# Side-chain requirements of a minibinder against a T9SS type A sorting domain

The minibinder covers a patch of strands and adjoining loops on a T9SS type A sorting domain-containing protein from *Chryseobacterium*. This surface combines hydrophobic side chains, a methionine-bearing loop and a positively charged lysine, and two binder helices lie against it. All structures and outcomes described here are computed predictions, not measurements.

Target sequence: MVAKDKFTVFPNPVKSVLYIKPNDVKEYYYQIYNMSGQLVKSGKFENEKTDLSSLISGAYLMRINNSEVLVKIIKE

Starting binder sequence: ESPREIINRLIRELEELIRALRRILRQLRAGEDLREQAERAFLFFEAISRDAREFMRRHPRFDEEKKRRIRFYLAMAKFIVGQIKEALRRRSQ

A model of the two together, with the target as the first chain:
Amino acid sequence: MVAKDKFTVFPNPVKSVLYIKPNDVKEYYYQIYNMSGQLVKSGKFENEKTDLSSLISGAYLMRINNSEVLVKIIKE
Amino acid sequence: ESPREIINRLIRELEELIRALRRILRQLRAGEDLREQAERAFLFFEAISRDAREFMRRHPRFDEEKKRRIRFYLAMAKFIVGQIKEALRRRSQ
């Protein structure tokens, strides 16, 4: 069984705070990239959440725990 | 989020993606090392394409004019992606 990809982030679109729903107990680190592929934010979900208020409105790709699958998030 | 809001957002995303891809191609041709940025932009193209395909499946007869525009932008983006991949291949020779 491949254990990656057992997480969901919400809400999407997100205004400020993005939540993650874990299927098991572990820490979730992330990187966020803009449409030009540039890293614009990195961090860790704390208490299953992270504050994205610093991002301007737009579409981003989020990588979690070096997953091979990136999630498109919409910041409002 | 209504179908109208979704289709309008997909159009804006594709317009922004096309601009980003064109910039990446120009910079690669000018000699900048943008392989990782290009590969992430390809993943963006895949994500937007997936969302567009899902929209078309869920709303088969909604706003045919905007759907034609989306298909046109997807084709443009795909063409530029091909040019970027060619540029990257030449750099590794």
């Amino acid at each position: 069984m491949v254990a990656k990809d057992k997480f969901t982030v919400f809400p999407n679109p997100v205004k400020s705070v993005l939540y993650i729903k874990p299927n098991d107990v572990k820490e979730y680190y992330y990187q966020i990239y803009n449409m030009s592929g540039q890293l614009v934010k990195s961090g860790k979900f704390e208490n299953e959440k992270t504050d994205l208020s610093s991002l301007i409105s737009g579409a981003y790709l989020m990588r979690i725990n070096n997953s091979e699958v990136l999630v498109k998030i919409i910041k409002e | 989020e209504s179908p109208r809001e979704i289709i309008n957002r997909l159009i804006r995303e594709l317009e922004e993606l096309i601009r980003a891809l064109r910039r990446i191609l120009r910079q690669l041709r000018a000699g900048e090392d943008l392989r990782e940025q290009a590969e992430r932009a390809f993943l963006f193209f895949e994500a937007i394409s997936r969302d567009a395909r899902e929209f078309m499946r869920r709303h088969p007869r909604f706003d045919e004019e905007k759907k034609r525009r989306i298909r046109f932008y997807l084709a443009m983006a795909k063409f530029i992606v091909g040019q970027i991949k060619e540029a990257l291949r030449r750099r590794s020779q």

Helix 1 of the binder runs past the target's Met35 and Ser36 and reaches its Ala59, Lys72 and Ile74. Helix 2 meets the same loop and extends over the target's Tyr33, Leu61 and Leu70. Each candidate carries one mutation and is compared with the parent, the best design so far. Only a mutation that improves on the parent is carried forward.

## 1. Leu43Thr

Leu43, on binder helix 2, rests against the target's Leu70. According to the model, Leu43Thr likely diminishes binding greatly. No reliable pose emerges, but a shorter, more polar side chain plausibly makes a poor partner for the target leucine.

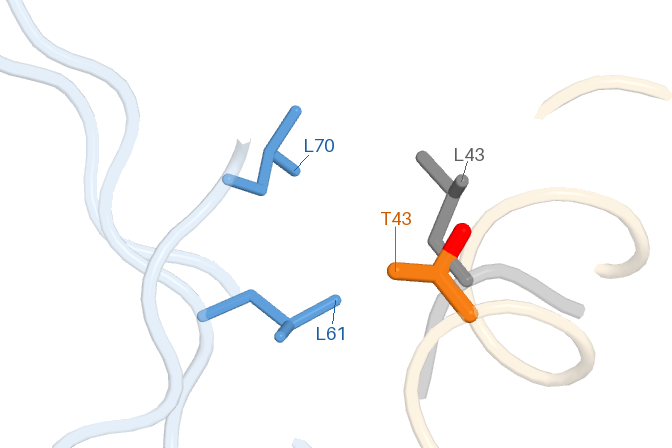
Leu43Thr, with the old side chain in gray, the new one in orange, and target residues Leu61 and Leu70 in blue. Dashes in these pictures mark polar contacts in a single prediction; some don't hold up in repeat predictions, and the text doesn't count them.

## 2. Phe44Arg

Phe44, on binder helix 2, contacts the target's Asn34, Met35, Ala59, Tyr60, Leu61 and Lys72. Phe44Arg is predicted to underperform the parent by a wide margin. The binder cannot be placed with confidence, perhaps because a flexible, charged chain cannot stand in for a flat ring at this largely nonpolar site.

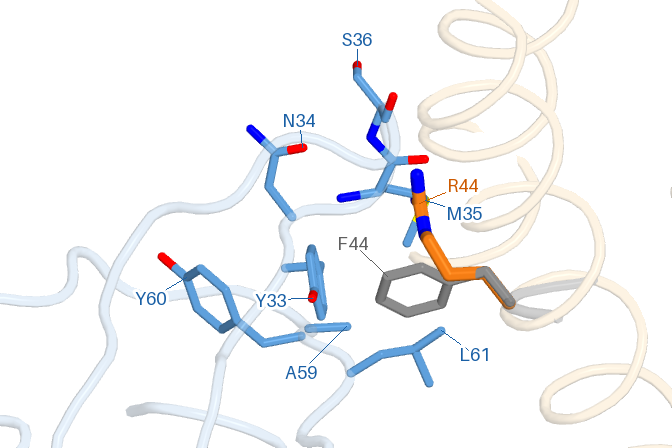
Phe44Arg laid onto the parent's pose, with target residues including Met35, Ala59, Tyr60 and Leu61.

## 3. Gln37Leu

Gln37, also on binder helix 2, lies against Gly37 in the target loop. One would expect the Gln37Leu variant to bind much more weakly than the parent. Its position is uncertain, though the exposed backbone around a glycine may suit a polar amide better than a hydrocarbon.

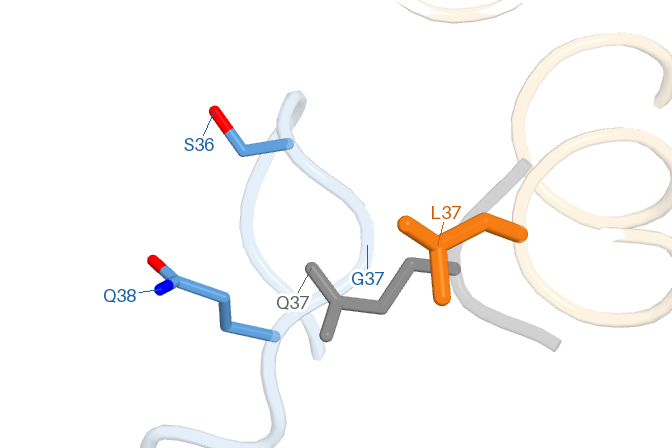
Gln37Leu beside target residues Ser36, Gly37 and Gln38.

## 4. Gln37Asp

Gln37Asp replaces the same binder glutamine, next to the target's Gly37, with a short acidic residue. Predicted binding gets far worse, and no dependable pose results. Polarity alone seems insufficient, so glutamine's reach and neutral amide may both matter.

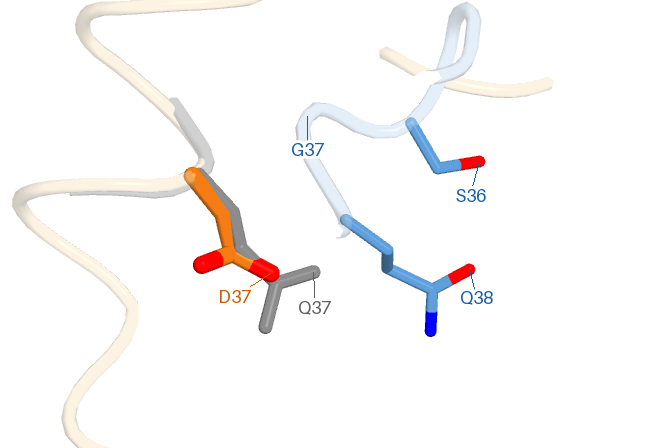
Gln37Asp with Ser36, Gly37 and Gln38 of the target.

## 5. Glu16Arg

Glu16, on binder helix 1, leans on the target's Met35, and Glu16Arg reverses its charge. The model suggests that binding is sharply diminished. The complex is too uncertain to show whether the positive charge or the added length is responsible.

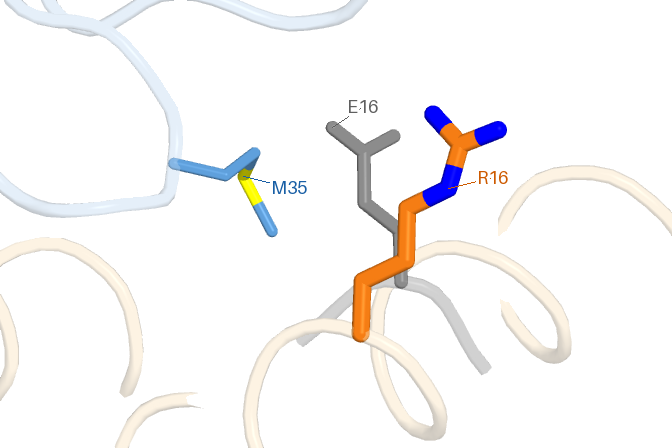
Glu16Arg next to target Met35.

## 6. Leu17Gly

The binder's Leu17 also touches the target's Met35, and Leu17Gly removes its side chain. The candidate roughly matches the parent in the prediction and is not retained. Glycine only grazes the methionine, while the binder's Gln37 gains contact with the target's Gln38. Either the leucine contributes little or the new contact offsets its loss.

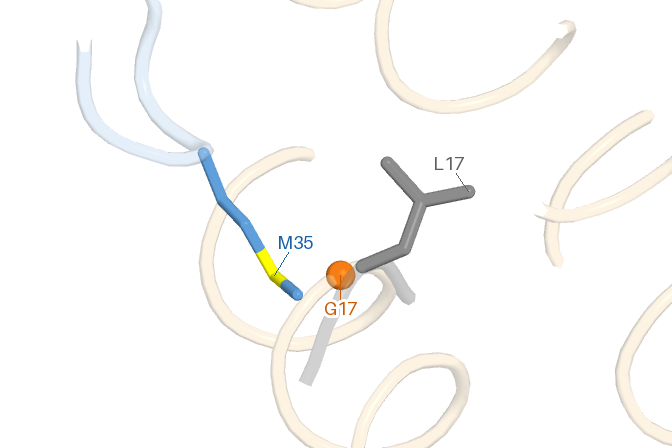
Leu17Gly and the target's Met35.

## 7. Leu43Ile

Leu43Ile exchanges the binder leucine facing the target's Leu70 for its isomer. This variant would be expected to bind about as tightly as the parent, which stays in place. Isoleucine touches both Leu61 and Leu70 of the target. Equal hydrophobic bulk probably preserves the fit, although the extra contact brings no evident gain.

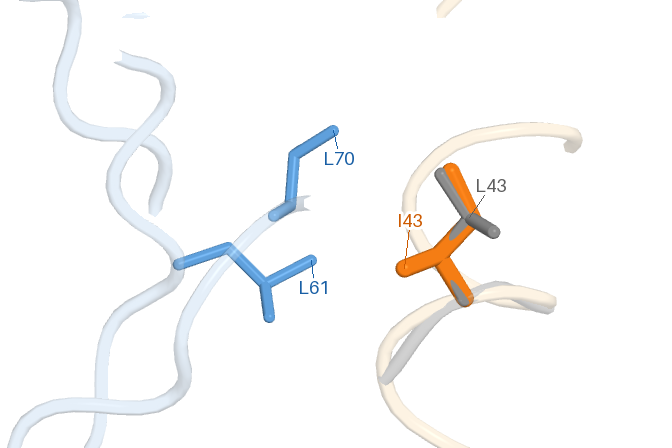
Leu43Ile with target residues Leu61 and Leu70.

## 8. Ala20Phe

Ala20, on binder helix 1, sits against the target's Met35. With Ala20Phe, modelled binding becomes much worse. The binder has no well-defined placement, which suggests that a ring cannot fit where a methyl group approaches the target loop.

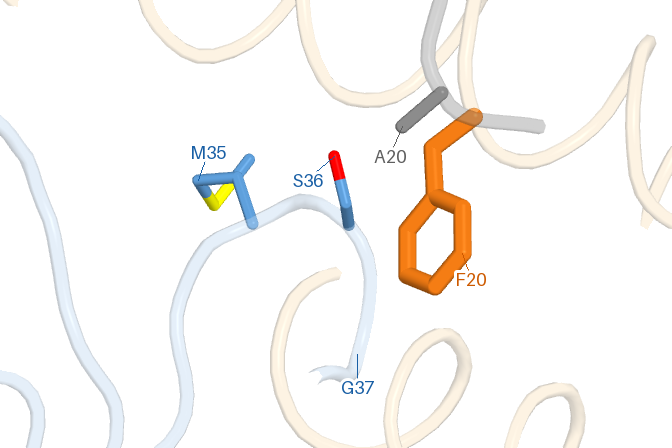
Ala20Phe beside target residues Met35, Ser36 and Gly37.

## 9. Ala20Thr

Ala20Thr makes a smaller addition at the same contact with the target's Met35. By the model's account, it likely reduces binding, though less severely than phenylalanine. The pose is again unreliable. Both results are consistent with a position that has little spare room.

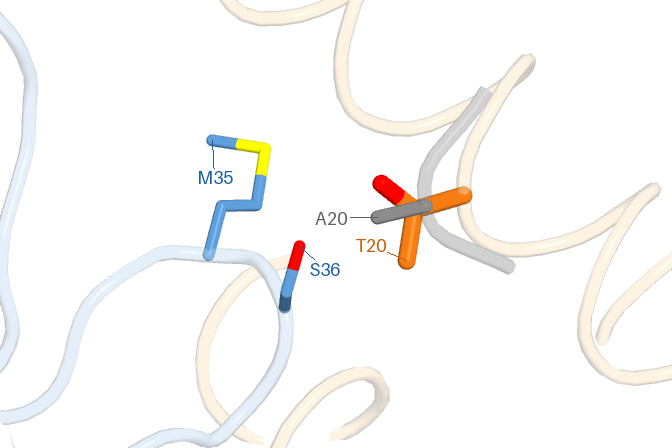
Ala20Thr with Met35 and Ser36 of the target.

## 10. Arg23Glu

Arg23, on binder helix 1, forms a hydrogen bond with the target's Ser36. Arg23Glu stands about level with the parent in the computed comparison and is set aside. Glutamate makes no consistent target contact, so the original bond appears dispensable, as hydrogen bonds in competition with water often are.

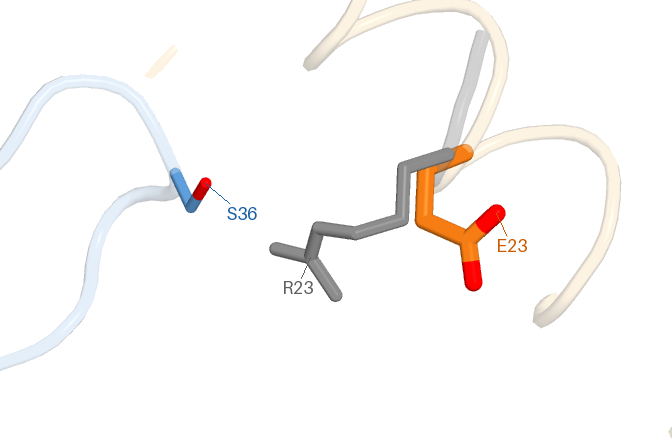
Arg23Glu and target Ser36.

## 11. Ile24His

Ile24, the next residue on binder helix 1, only brushes the target's Ser36. One would expect the Ile24His variant to bind more tightly than the parent, and it becomes the new parent. His24 forms a hydrogen bond to the backbone of that serine. The gain probably comes from turning a marginal contact into a directional one with the loop's main chain.

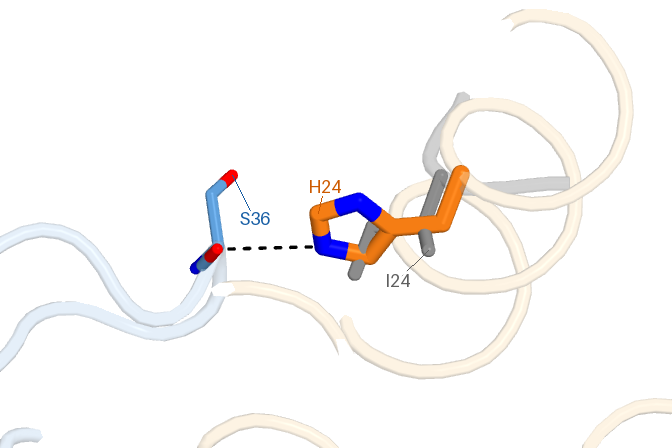
Ile24His beside the target's Ser36.

## 12. Phe44Ile

The binder's Phe44 bridges the target's Met35 loop and its strand from Ala59 to Leu61, and also touches its Lys72. With Phe44Ile, predicted binding gets far worse. No trustworthy pose is obtained. Isoleucine is hydrophobic, but presumably too short and differently shaped to cover the same surface.

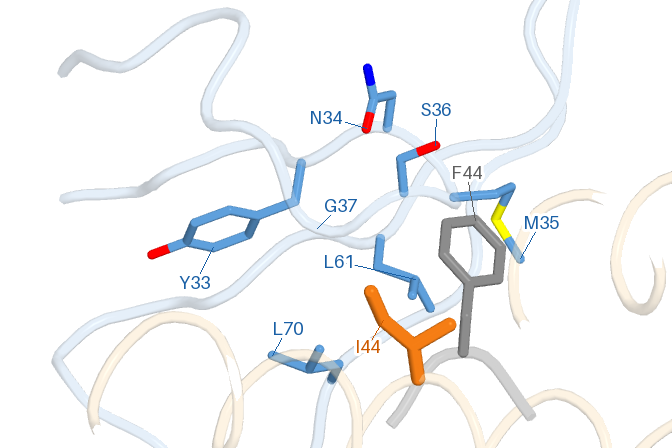
Phe44Ile among target residues including Asn34, Met35, Leu61 and Leu70.

## 13. Glu13Asp

In the parent, Glu13 on binder helix 1 touches the target's Ala59 and Lys72 and forms a salt bridge with the lysine. The model indicates that Glu13Asp likely weakens binding greatly, and it leaves the pose unsettled. Aspartate keeps the charge but is one methylene shorter, which points to reach as a requirement.

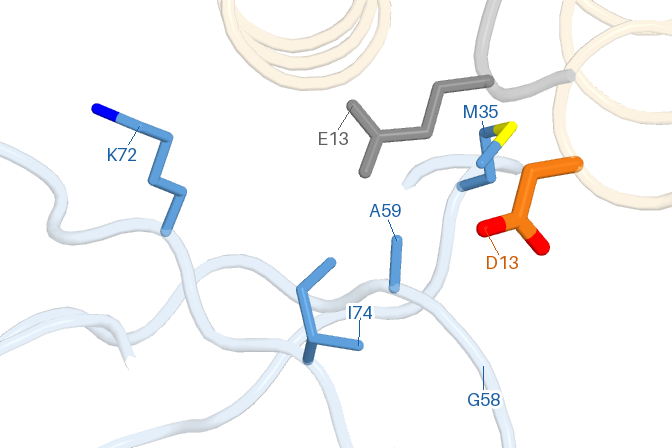
Glu13Asp with target residues including Ala59, Lys72 and Ile74.

## 14. Phe44Gln

Phe44Gln substitutes an amide for the binder ring lying between the target's Met35 loop and Tyr60 strand. The candidate is predicted to fall far short of the parent. Its contacts cannot be assigned reliably, but a neutral polar chain seems no more able than a charged one to replace the aromatic surface.

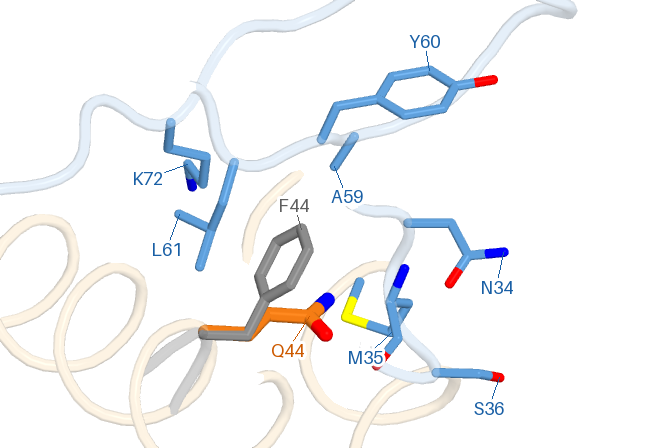
Phe44Gln laid onto the parent's pose, with target residues including Met35, Tyr60, Leu61 and Lys72.

## 15. Leu10Phe

Leu10, on binder helix 1, makes only glancing contact with the target's Lys72. The Leu10Phe variant is expected to bind more weakly than the parent. Phenylalanine likewise hardly reaches the lysine, which gains packing against the binder's Asp51 and loses it against the binder's Glu13. The larger ring may disturb this charged cluster indirectly, although the contacts do not settle the cause.

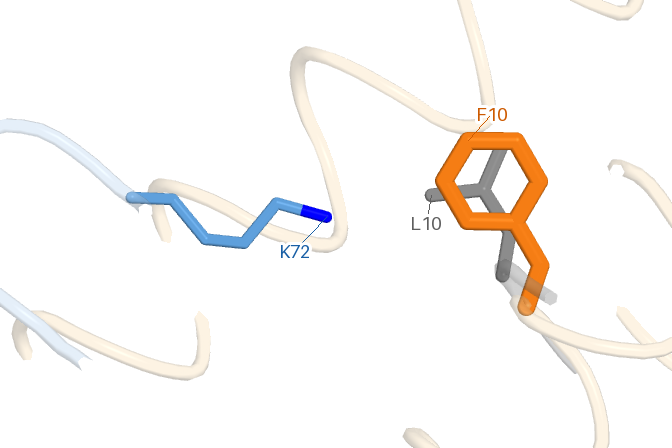
Leu10Phe near target Lys72.

## 16. Phe44Leu

Phe44Leu puts an aliphatic residue where the binder's phenylalanine spans the target's Met35 loop and neighbouring strands. Here computed binding gets much worse, and the placement is again doubtful. Since arginine, isoleucine and glutamine fare similarly, the ring's size and flatness probably matter beyond hydrophobicity alone.

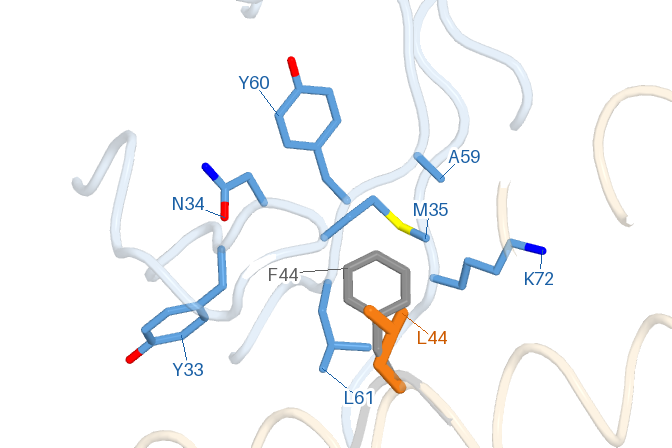
Phe44Leu with target residues including Asn34, Met35, Ala59, Tyr60 and Leu61.

## 17. Leu43Met

Leu43Met replaces the binder leucine against the target's Leu70 with an unbranched side chain. From what the model says, it likely diminishes binding. Methionine still touches Leu70, so the contacts do not explain the loss. Its greater flexibility may make it costlier to hold in place than leucine or isoleucine.

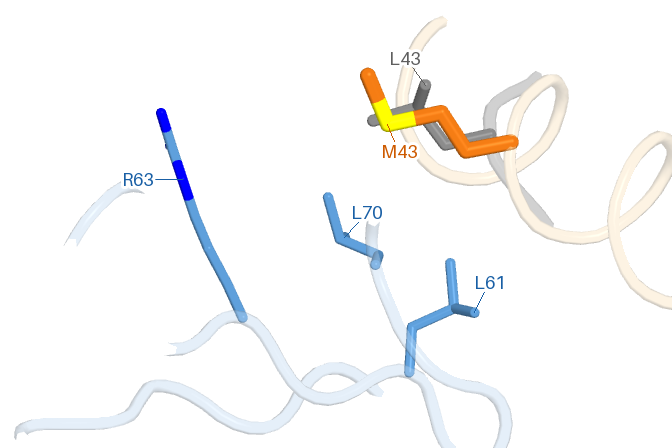
Leu43Met with target residues Leu61, Arg63 and Leu70.

## 18. Arg40Ile

Arg40, on binder helix 2, lies against the target's Tyr33 and Gly37 and donates a hydrogen bond to the glycine backbone. Arg40Ile is predicted to outperform the parent by a large margin and is kept. Ile40 retains both packing partners without the hydrogen bond, while the binder's Phe44 loses contact with the target's Lys72.

These losses do not themselves explain the improvement. A compact hydrophobic residue may sit more favorably against the tyrosine ring, and removing a positive charge may ease repulsion from the target's Arg63.

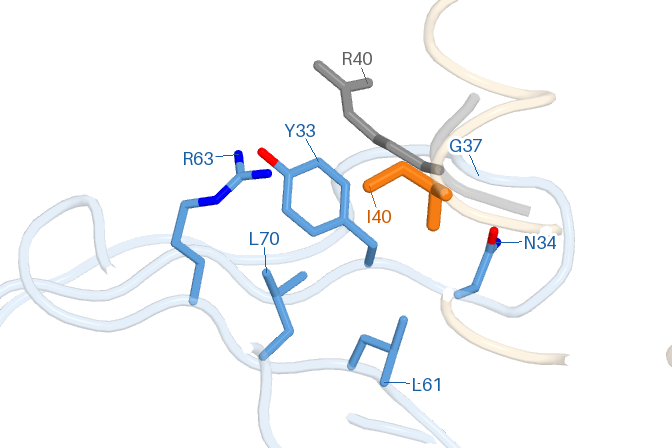
Arg40Ile with target residues including Tyr33, Gly37, Leu61 and Arg63.

## The final design and the target's preferences

The best design is Ile24His+Arg40Ile, which has a confidently modelled interface and is predicted to bind far better than the starting binder.

Final binder sequence: ESPREIINRLIRELEELIRALRRHLRQLRAGEDLREQAEIAFLFFEAISRDAREFMRRHPRFDEEKKRRIRFYLAMAKFIVGQIKEALRRRSQ

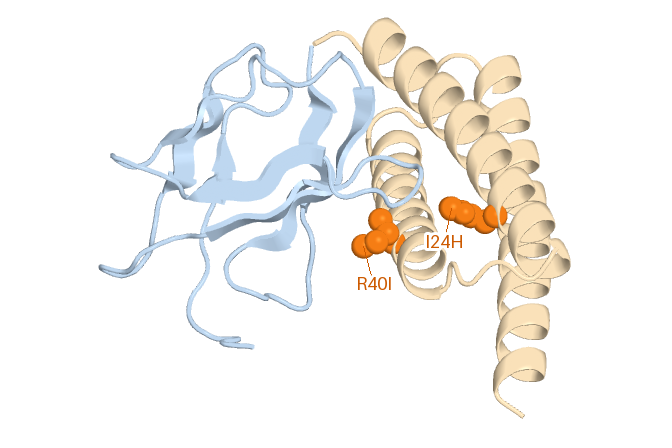
The final complex, with the target in pale blue, the binder in pale orange, and the side chains from Ile24His+Arg40Ile as orange spheres.

The predictions favor a hydrophobic centre on binder helix 2, with phenylalanine at position 44 spanning the target's loop and strand, isoleucine at 40 against its Tyr33, and leucine or isoleucine at 43 against its Leu70. Around this centre they favor specific polar residues. The binder's Glu13 reaches the target's Lys72, its His24 bonds to the backbone of the target's Ser36, and its Gln37 meets the target's Gly37. Beside the target's Met35, the binder does best to keep Glu16 and the small Ala20.

The predictions disfavor removing the ring at binder position 44, shortening the acid at 13, enlarging 10 or 20, and introducing arginine at 16, leucine or aspartate at 37, or threonine or methionine at 43. Binder positions 17 and 23 each tolerate a drastic mutation, and position 40 improves while giving up a hydrogen bond. On this surface, the fit of a few side chains appears to count for more than preserving every contact.